Researcher: The site on this Actinobacillus HTH LytTR-type domain-containing protein mixes hydrophobic side chains with charged and polar groups across strands and loops. How can a binder cover the former while replacing the hydrogen bonds that the latter make with water?

The target sequence is MSGFVDLVLARSGNKITVSRTAILFIEESLSEHNFTLLHCVGGITHVVVGAYPDITEKFPKFFPTSRSNSDSNIRVSINDWNLSYIEKSGEKTLVYFTENGVNVPVTHSYEEISKYFHSLE

The starting minibinder, of 65 residues, is MRRKAVEITVEELAKMTIEKVTYKSANFTDVIARDKDGIYYDVTIYFDADGDIVFITALPRKTKQ

Predicted structure:
Amino acid sequence: MSGFVDLVLARSGNKITVSRTAILFIEESLSEHNFTLLHCVGGITHVVVGAYPDITEKFPKFFPTSRSNSDSNIRVSINDWNLSYIEKSGEKTLVYFTENGVNVPVTHSYEEISKYFHSLE
Amino acid sequence: MRRKAVEITVEELAKMTIEKVTYKSANFTDVIARDKDGIYYDVTIYFDADGDIVFITALPRKTKQ
């Protein structure tokens, strides 16, 4: 499998080639179902053409979950390559990435995510 | 049925009152905000590396708080 994925930026229509290891997590767009967000290293977020299921199909090794936000769960896919640690913070599970300051609250329990990490060994 | 958010502009957000920051990360911040009509929203603000706002979504809340 190539270390790079070719995508199209939603707003400009410009082509981009993204390194798989540059992606921290992929996020569903609730405002436009045909777009998907790629949160990348260096503080870069790409909005790309493609529905969340179609984009995440290109990244089958990412861990699918949702981020907890009020009454809505927003689907996200976590790149294990860029994981640093997880934290059980009360009833929340926080996922921290190697990119400083980037973290996401997820709907899987701490125990579920911890088990996932150990399954990678 | 999956609820649908709308994309809003920085100018539209500036007309709202931010009531609470519910989550903060370097690349996004979740807030509860209220518009001039008293409608509450779950708002997500996405940032680039320079701290500039790139993308904003707003989802009407089921509750008024």

Modeller: Every structure and effect here is computed rather than measured, with outcomes reflecting how a prediction rates the interface. Each binder mutant is compared with the baseline, the best design so far.

Researcher: What happens with Ser25 to Thr and Tyr46 to Phe?

Modeller: Predicted affinity decreases. Ser25 hydrogen-bonds to the target backbone at Gly101 and Asn103, while Tyr46 bonds to target Glu27 and lies against Leu37 and His39. Phe lacks the hydroxyl, which may matter, but the mutant cannot be placed reliably and neither mutation is isolated.

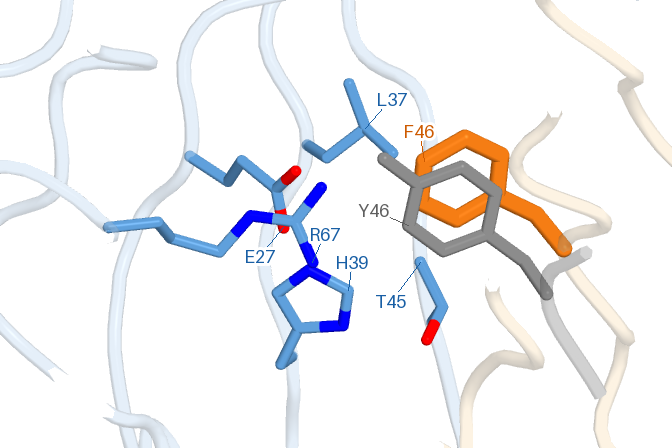
Tyr46 to Phe near target Glu27, Leu37 and His39, with the old side chain gray, the new one orange and target residues blue. These views use one predicted model apiece and draw its polar contacts as dashes; the discussion ignores those that don't recur across predictions.

Researcher: And Tyr23 to Lys with Ser25 to Leu?

Modeller: The pair is computed to be unfavorable, with no dependable binding geometry. Tyr23 normally covers target Leu94, Asn103, Val104 and Pro105. Removing that ring along with the serine hydroxyl plausibly costs both packing and hydrogen bonds.

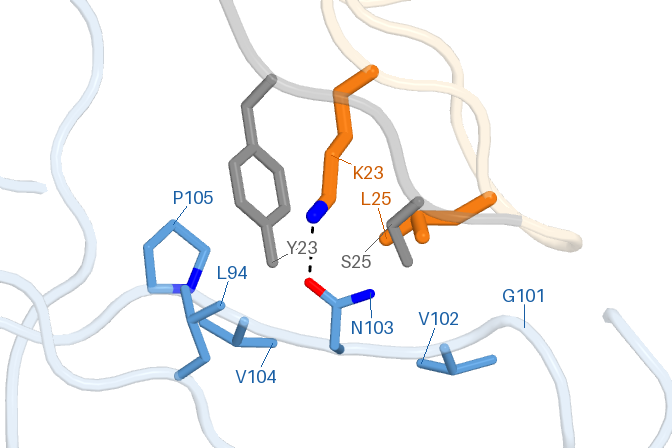
Tyr23 to Lys and Ser25 to Leu beside target Leu94, Asn103 and Pro105.

Researcher: What about Thr22 to Trp with Phe28 to Tyr?

Modeller: Predicted affinity is about unchanged, so the baseline stays. Thr22 only grazes the target, whereas Trp22 reaches its Asn69 and Ser70. Tyr28 keeps the contact with target Arg67 and adds a bond to the Asn103 backbone. Lost packing at binder Tyr23 and Ser25 may offset these gains.

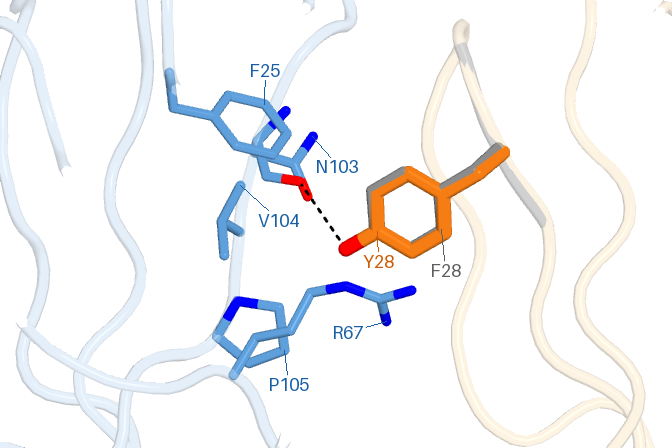
Phe28 to Tyr with target Phe25, Arg67 and Asn103.

Researcher: What does Arg2 to Asp do?

Modeller: It is computed to be roughly neutral and is not kept. The salt bridge to target Glu28 disappears, and Asp2 finds no stable partner. Binder Arg3 pairs with target Asp71, perhaps compensating.

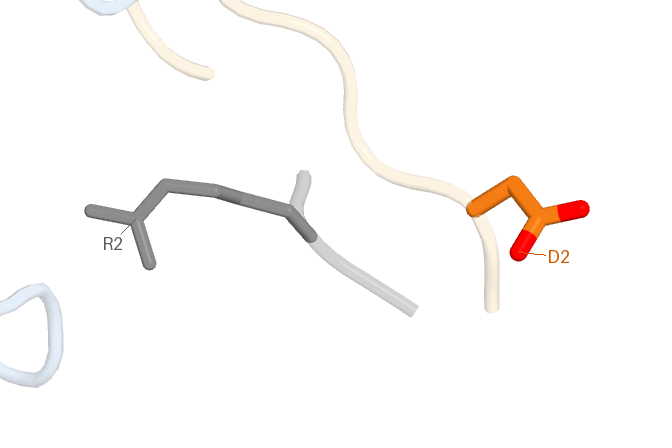
Arg2 to Asp, with the old binder laid onto the new pose.

Researcher: And Asp42 to Asn?

Modeller: The modelled interface improves, making this the baseline. Asp42 hydrogen-bonds to target Ser70, whereas Asn42 bonds to Asp71 and the Asn69 backbone. A neutral amide that donates hydrogen bonds probably suits this acidic loop better than another carboxylate. Binder Arg3 also gains a salt bridge to target Asp71.

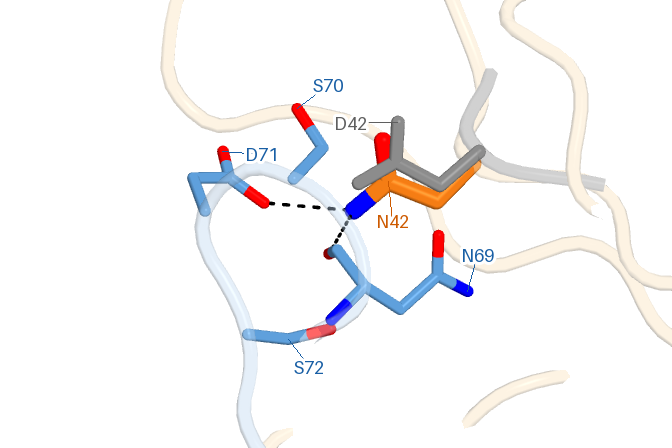
Asp42 to Asn beside target Asn69, Ser70 and Asp71.

Researcher: How does Asn27 to Pro with Ala49 to Val fare?

Modeller: It is predicted to weaken binding greatly. In the baseline, Asn27 hydrogen-bonds to target His39, and Ala49 pairs backbone to backbone with target Gly43. The mutant's placement is too uncertain for contacts to explain the drop.

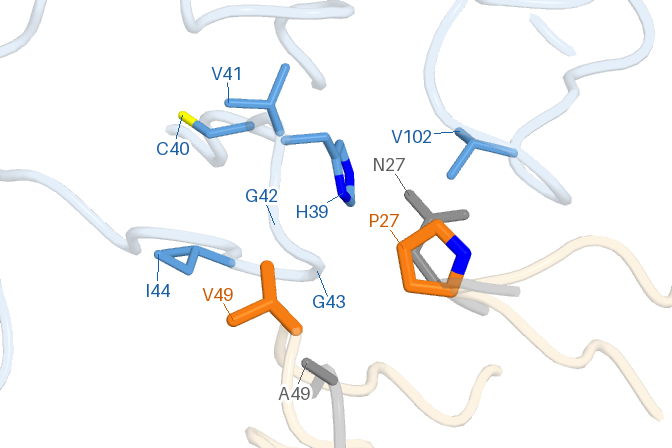
Asn27 to Pro and Ala49 to Val, laid onto the baseline pose near target His39, Gly43 and Val102.

Researcher: What about Asn27 to Ser alone?

Modeller: Predicted affinity decreases sharply. Ser27 still bonds to target His39, so that bond alone is evidently insufficient. Binder Ser25 and Arg3 lose bonds to the target backbone while packing grows elsewhere, leaving the size of the loss poorly explained.

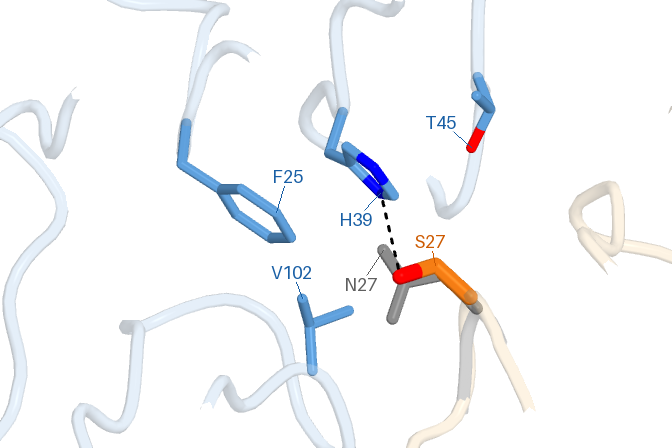
Asn27 to Ser with target Phe25, His39 and Val102.

Researcher: And Phe47 to Tyr with Ala49 to Val?

Modeller: The modelled interface deteriorates. Either ring at position 47 only skims the target, and Val49 keeps the backbone bond to target Gly43 while adding contact with Gly42. These contacts offer no clear cause.

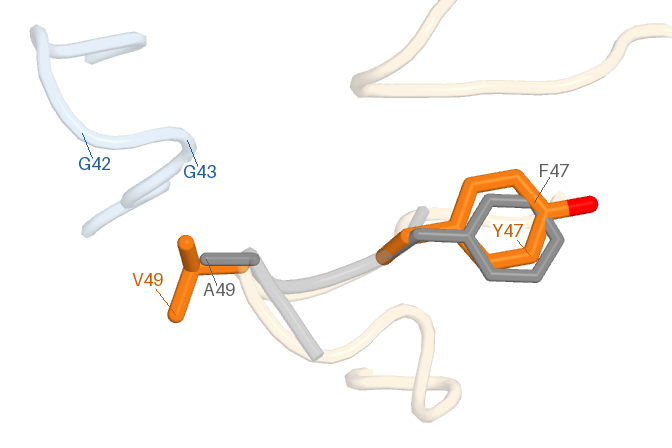
Ala49 to Val and Phe47 to Tyr near target Gly42 and Gly43.

Researcher: What comes of Asn27 to Pro with Phe55 to Leu?

Modeller: This pair is expected to enhance affinity, and both are carried forward. Pro27 trades the hydrogen bond for packing against target Phe25, His39 and Val102. Leu55 settles against target Leu37, whereas the baseline's Phe55 only brushes Arg11 and Ser31. Binder Ala26 and Phe28 gain packing too, and Tyr46 bonds to target Arg67. Better hydrophobic fit is a likely reason, though neither mutation can take sole credit.

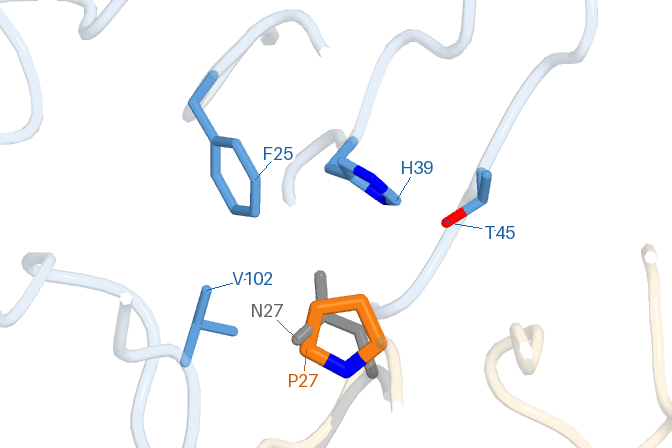
Asn27 to Pro among target Phe25, His39 and Val102.

Researcher: And Leu59 to Ala?

Modeller: It is computed to be strongly unfavorable, with no trustworthy pose. Leu59 makes only glancing contact with target Leu30 and Ser72, which hardly explains this. It might instead support the binder's own structure.

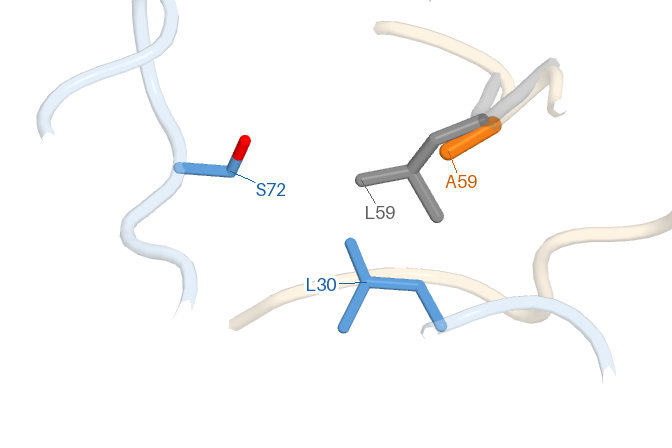
Leu59 to Ala, laid onto the baseline pose by target Leu30 and Ser72.

Researcher: What do Phe47 to Tyr and Ala49 to Val do on this baseline?

Modeller: Here they are predicted to strengthen binding, and both stay. Position 47 goes from slight contact to a backbone hydrogen bond with target Thr45. Val49 retains its bond to target Gly43 and shifts its packing to Ile44, while binder Asp48 bonds to the target's Thr45 backbone. The same pair is unfavorable without Pro27 and Leu55, so those residues may alter how this strand meets the target.

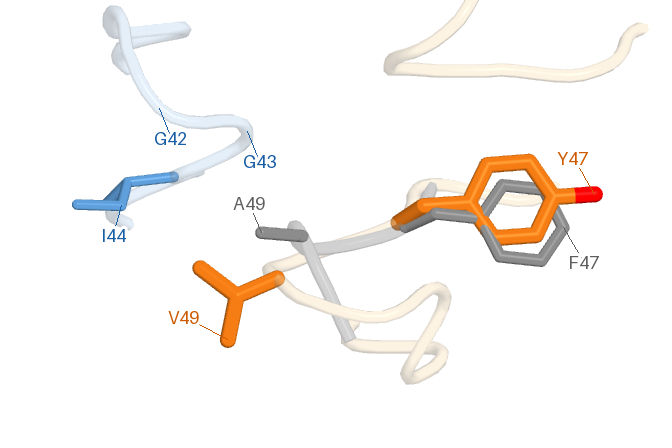
Ala49 to Val and Phe47 to Tyr with target Gly42, Gly43 and Ile44.

Researcher: How about Val54 to Glu?

Modeller: It is expected to reduce affinity substantially, and no reliable complex emerges. Val54 bonds through its backbone to target Arg11. Glu could in principle pair with that arginine, but losing a hydrophobic, strand-favoring side chain may matter more.

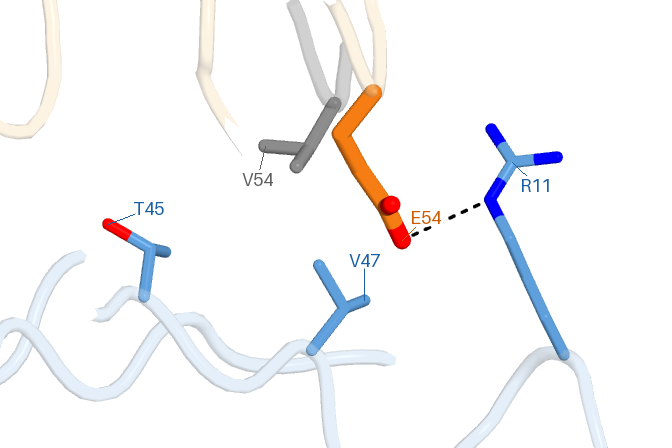
Val54 to Glu near target Arg11, Thr45 and Val47.

Researcher: And Phe28 to Tyr with Lys62 to Tyr?

Modeller: The modelled interface deteriorates severely, leaving the binder's position uncertain. Phe28 rests on target Phe25 and Arg67, and the Lys62 backbone bonds to target Asp71. Tyr28 is tolerated in the earlier pair, so the cause could be Tyr62, the changed surroundings of position 28, or both.

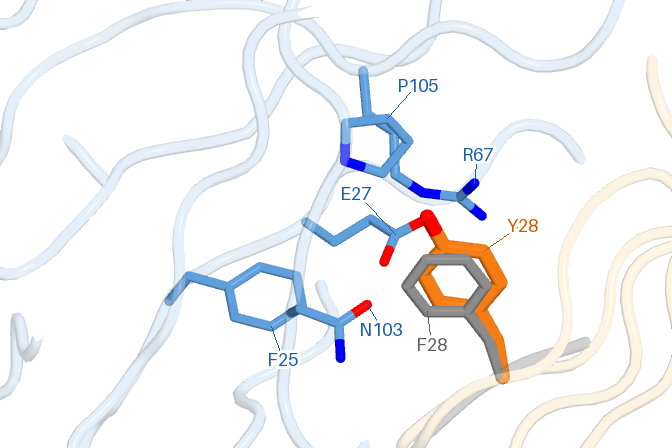
Phe28 to Tyr, laid onto the baseline pose near target Phe25, Glu27 and Arg67.

Researcher: What about Asp48 to Thr with Thr57 to Asn?

Modeller: Predicted affinity increases, and this becomes the baseline. Thr48 keeps the bond to the target's Thr45 backbone and adds one to Gly43. Thr57 scarcely reaches target Ser31, but the longer Asn57 hydrogen-bonds to both Ser29 and Ser31. Together these bonds seem to outweigh Val49's lost packing against target Ile44.

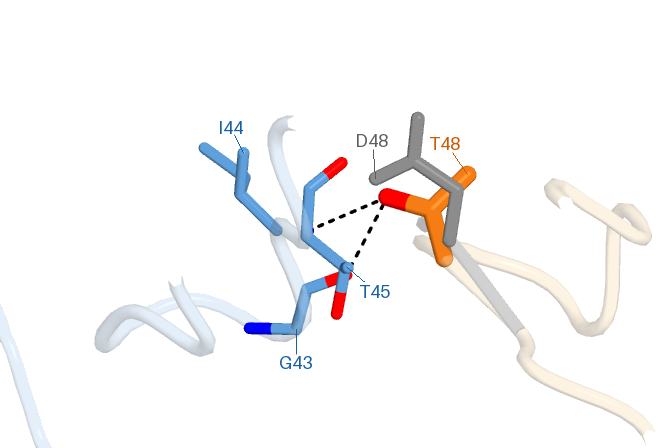
Asp48 to Thr beside target Gly43, Ile44 and Thr45.

Researcher: And Lys24 to Thr with Asn57 to Leu?

Modeller: That mutant is computed to be highly unfavorable. Position 24 stays at the fringe of the interface. Leu57 still touches target Ser31, but its side chain cannot hydrogen-bond to either serine, and binder Tyr47 and Thr48 each lose a bond. This suggests position 57 needs polarity, although a role for Thr24 cannot be excluded.

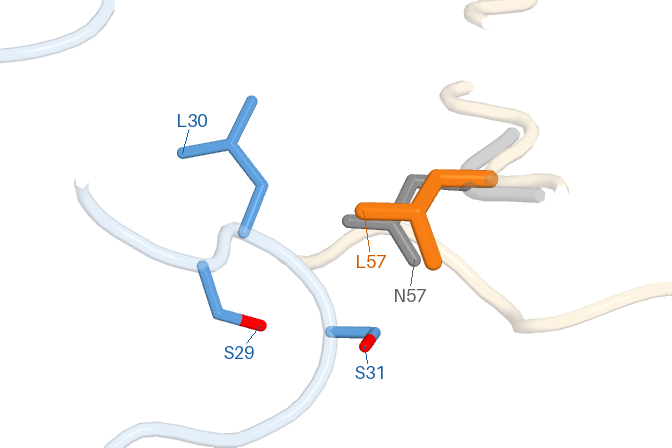
Asn57 to Leu with target Ser29, Leu30 and Ser31.

Researcher: What happens with Ser25 to Gly and Thr48 to Asp?

Modeller: Predicted affinity decreases steeply. Gly25 loses serine's hold on target Asn103, and neighboring Ala26 loses its backbone pairing with target Gly101. Asp48 makes neither of threonine's bonds. Since earlier baselines accommodate Asp48, a more flexible strand at Gly25 is a reasonable suspect, though unproven.

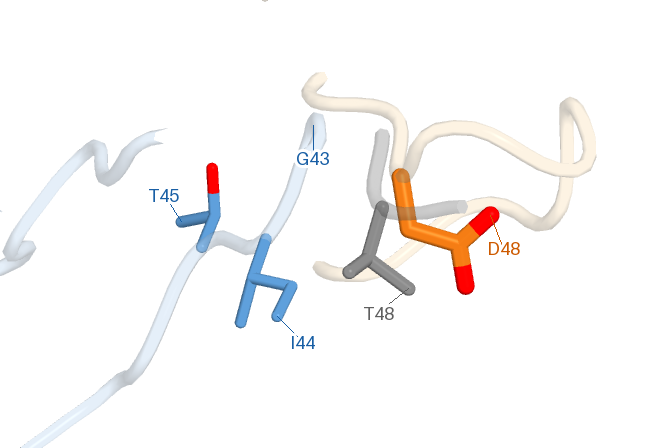
Thr48 to Asp near target Gly43, Ile44 and Thr45.

Researcher: Which design is best overall?

Modeller: The one combining Pro27, Asn42, Tyr47, Thr48, Val49, Leu55 and Asn57. Its interface is confidently modelled, and its predicted binding is far stronger than the starting design's.

Its sequence is MRRKAVEITVEELAKMTIEKVTYKSAPFTDVIARDKDGIYYNVTIYYTVDGDIVLINALPRKTKQ

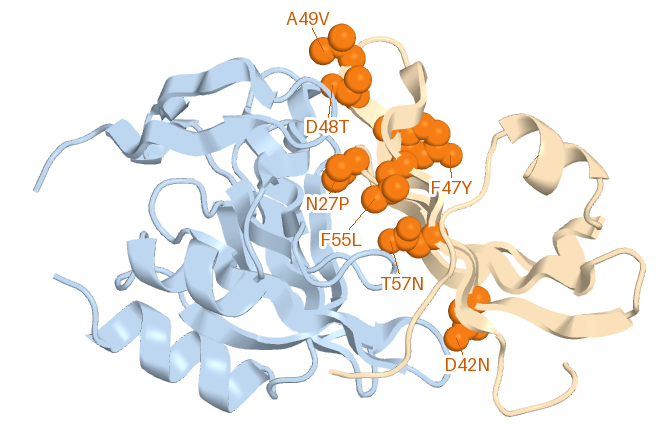
The final complex, with the target pale blue, the binder pale orange and side chains that differ from the start as orange spheres.

Researcher: So what does this target want from a binder?

Modeller: The predictions favor hydrophobic packing bordered by well-matched polar groups. Aromatic Tyr23 covers target Leu94 and Pro105, Phe28 meets target Phe25 and Arg67, and Tyr46 lies over target Leu37 and His39 while bonding to Glu27 and Arg67. Nonpolar Pro27 and Leu55, introduced together, extend that packing.

Around it, they favor neutral hydrogen-bonding side chains: small hydroxyls at binder positions 25 and 48 for the target's backbone, and amides at 42 and 57 for its polar loops. Binder Arg3 and Asp30 supply salt bridges to target Asp71 and Arg67, while Ala5, Ala26 and Val49 pair with the target backbone.

They argue against Ser27, Glu54 and Ala59 in the binder and, less directly because those mutations come in pairs, against replacing Tyr23, Ser25, Tyr46 or Asn57. Light contact does not make a residue safe to change, and context matters: Tyr47 with Val49 is favored only once Pro27 and Leu55 are present.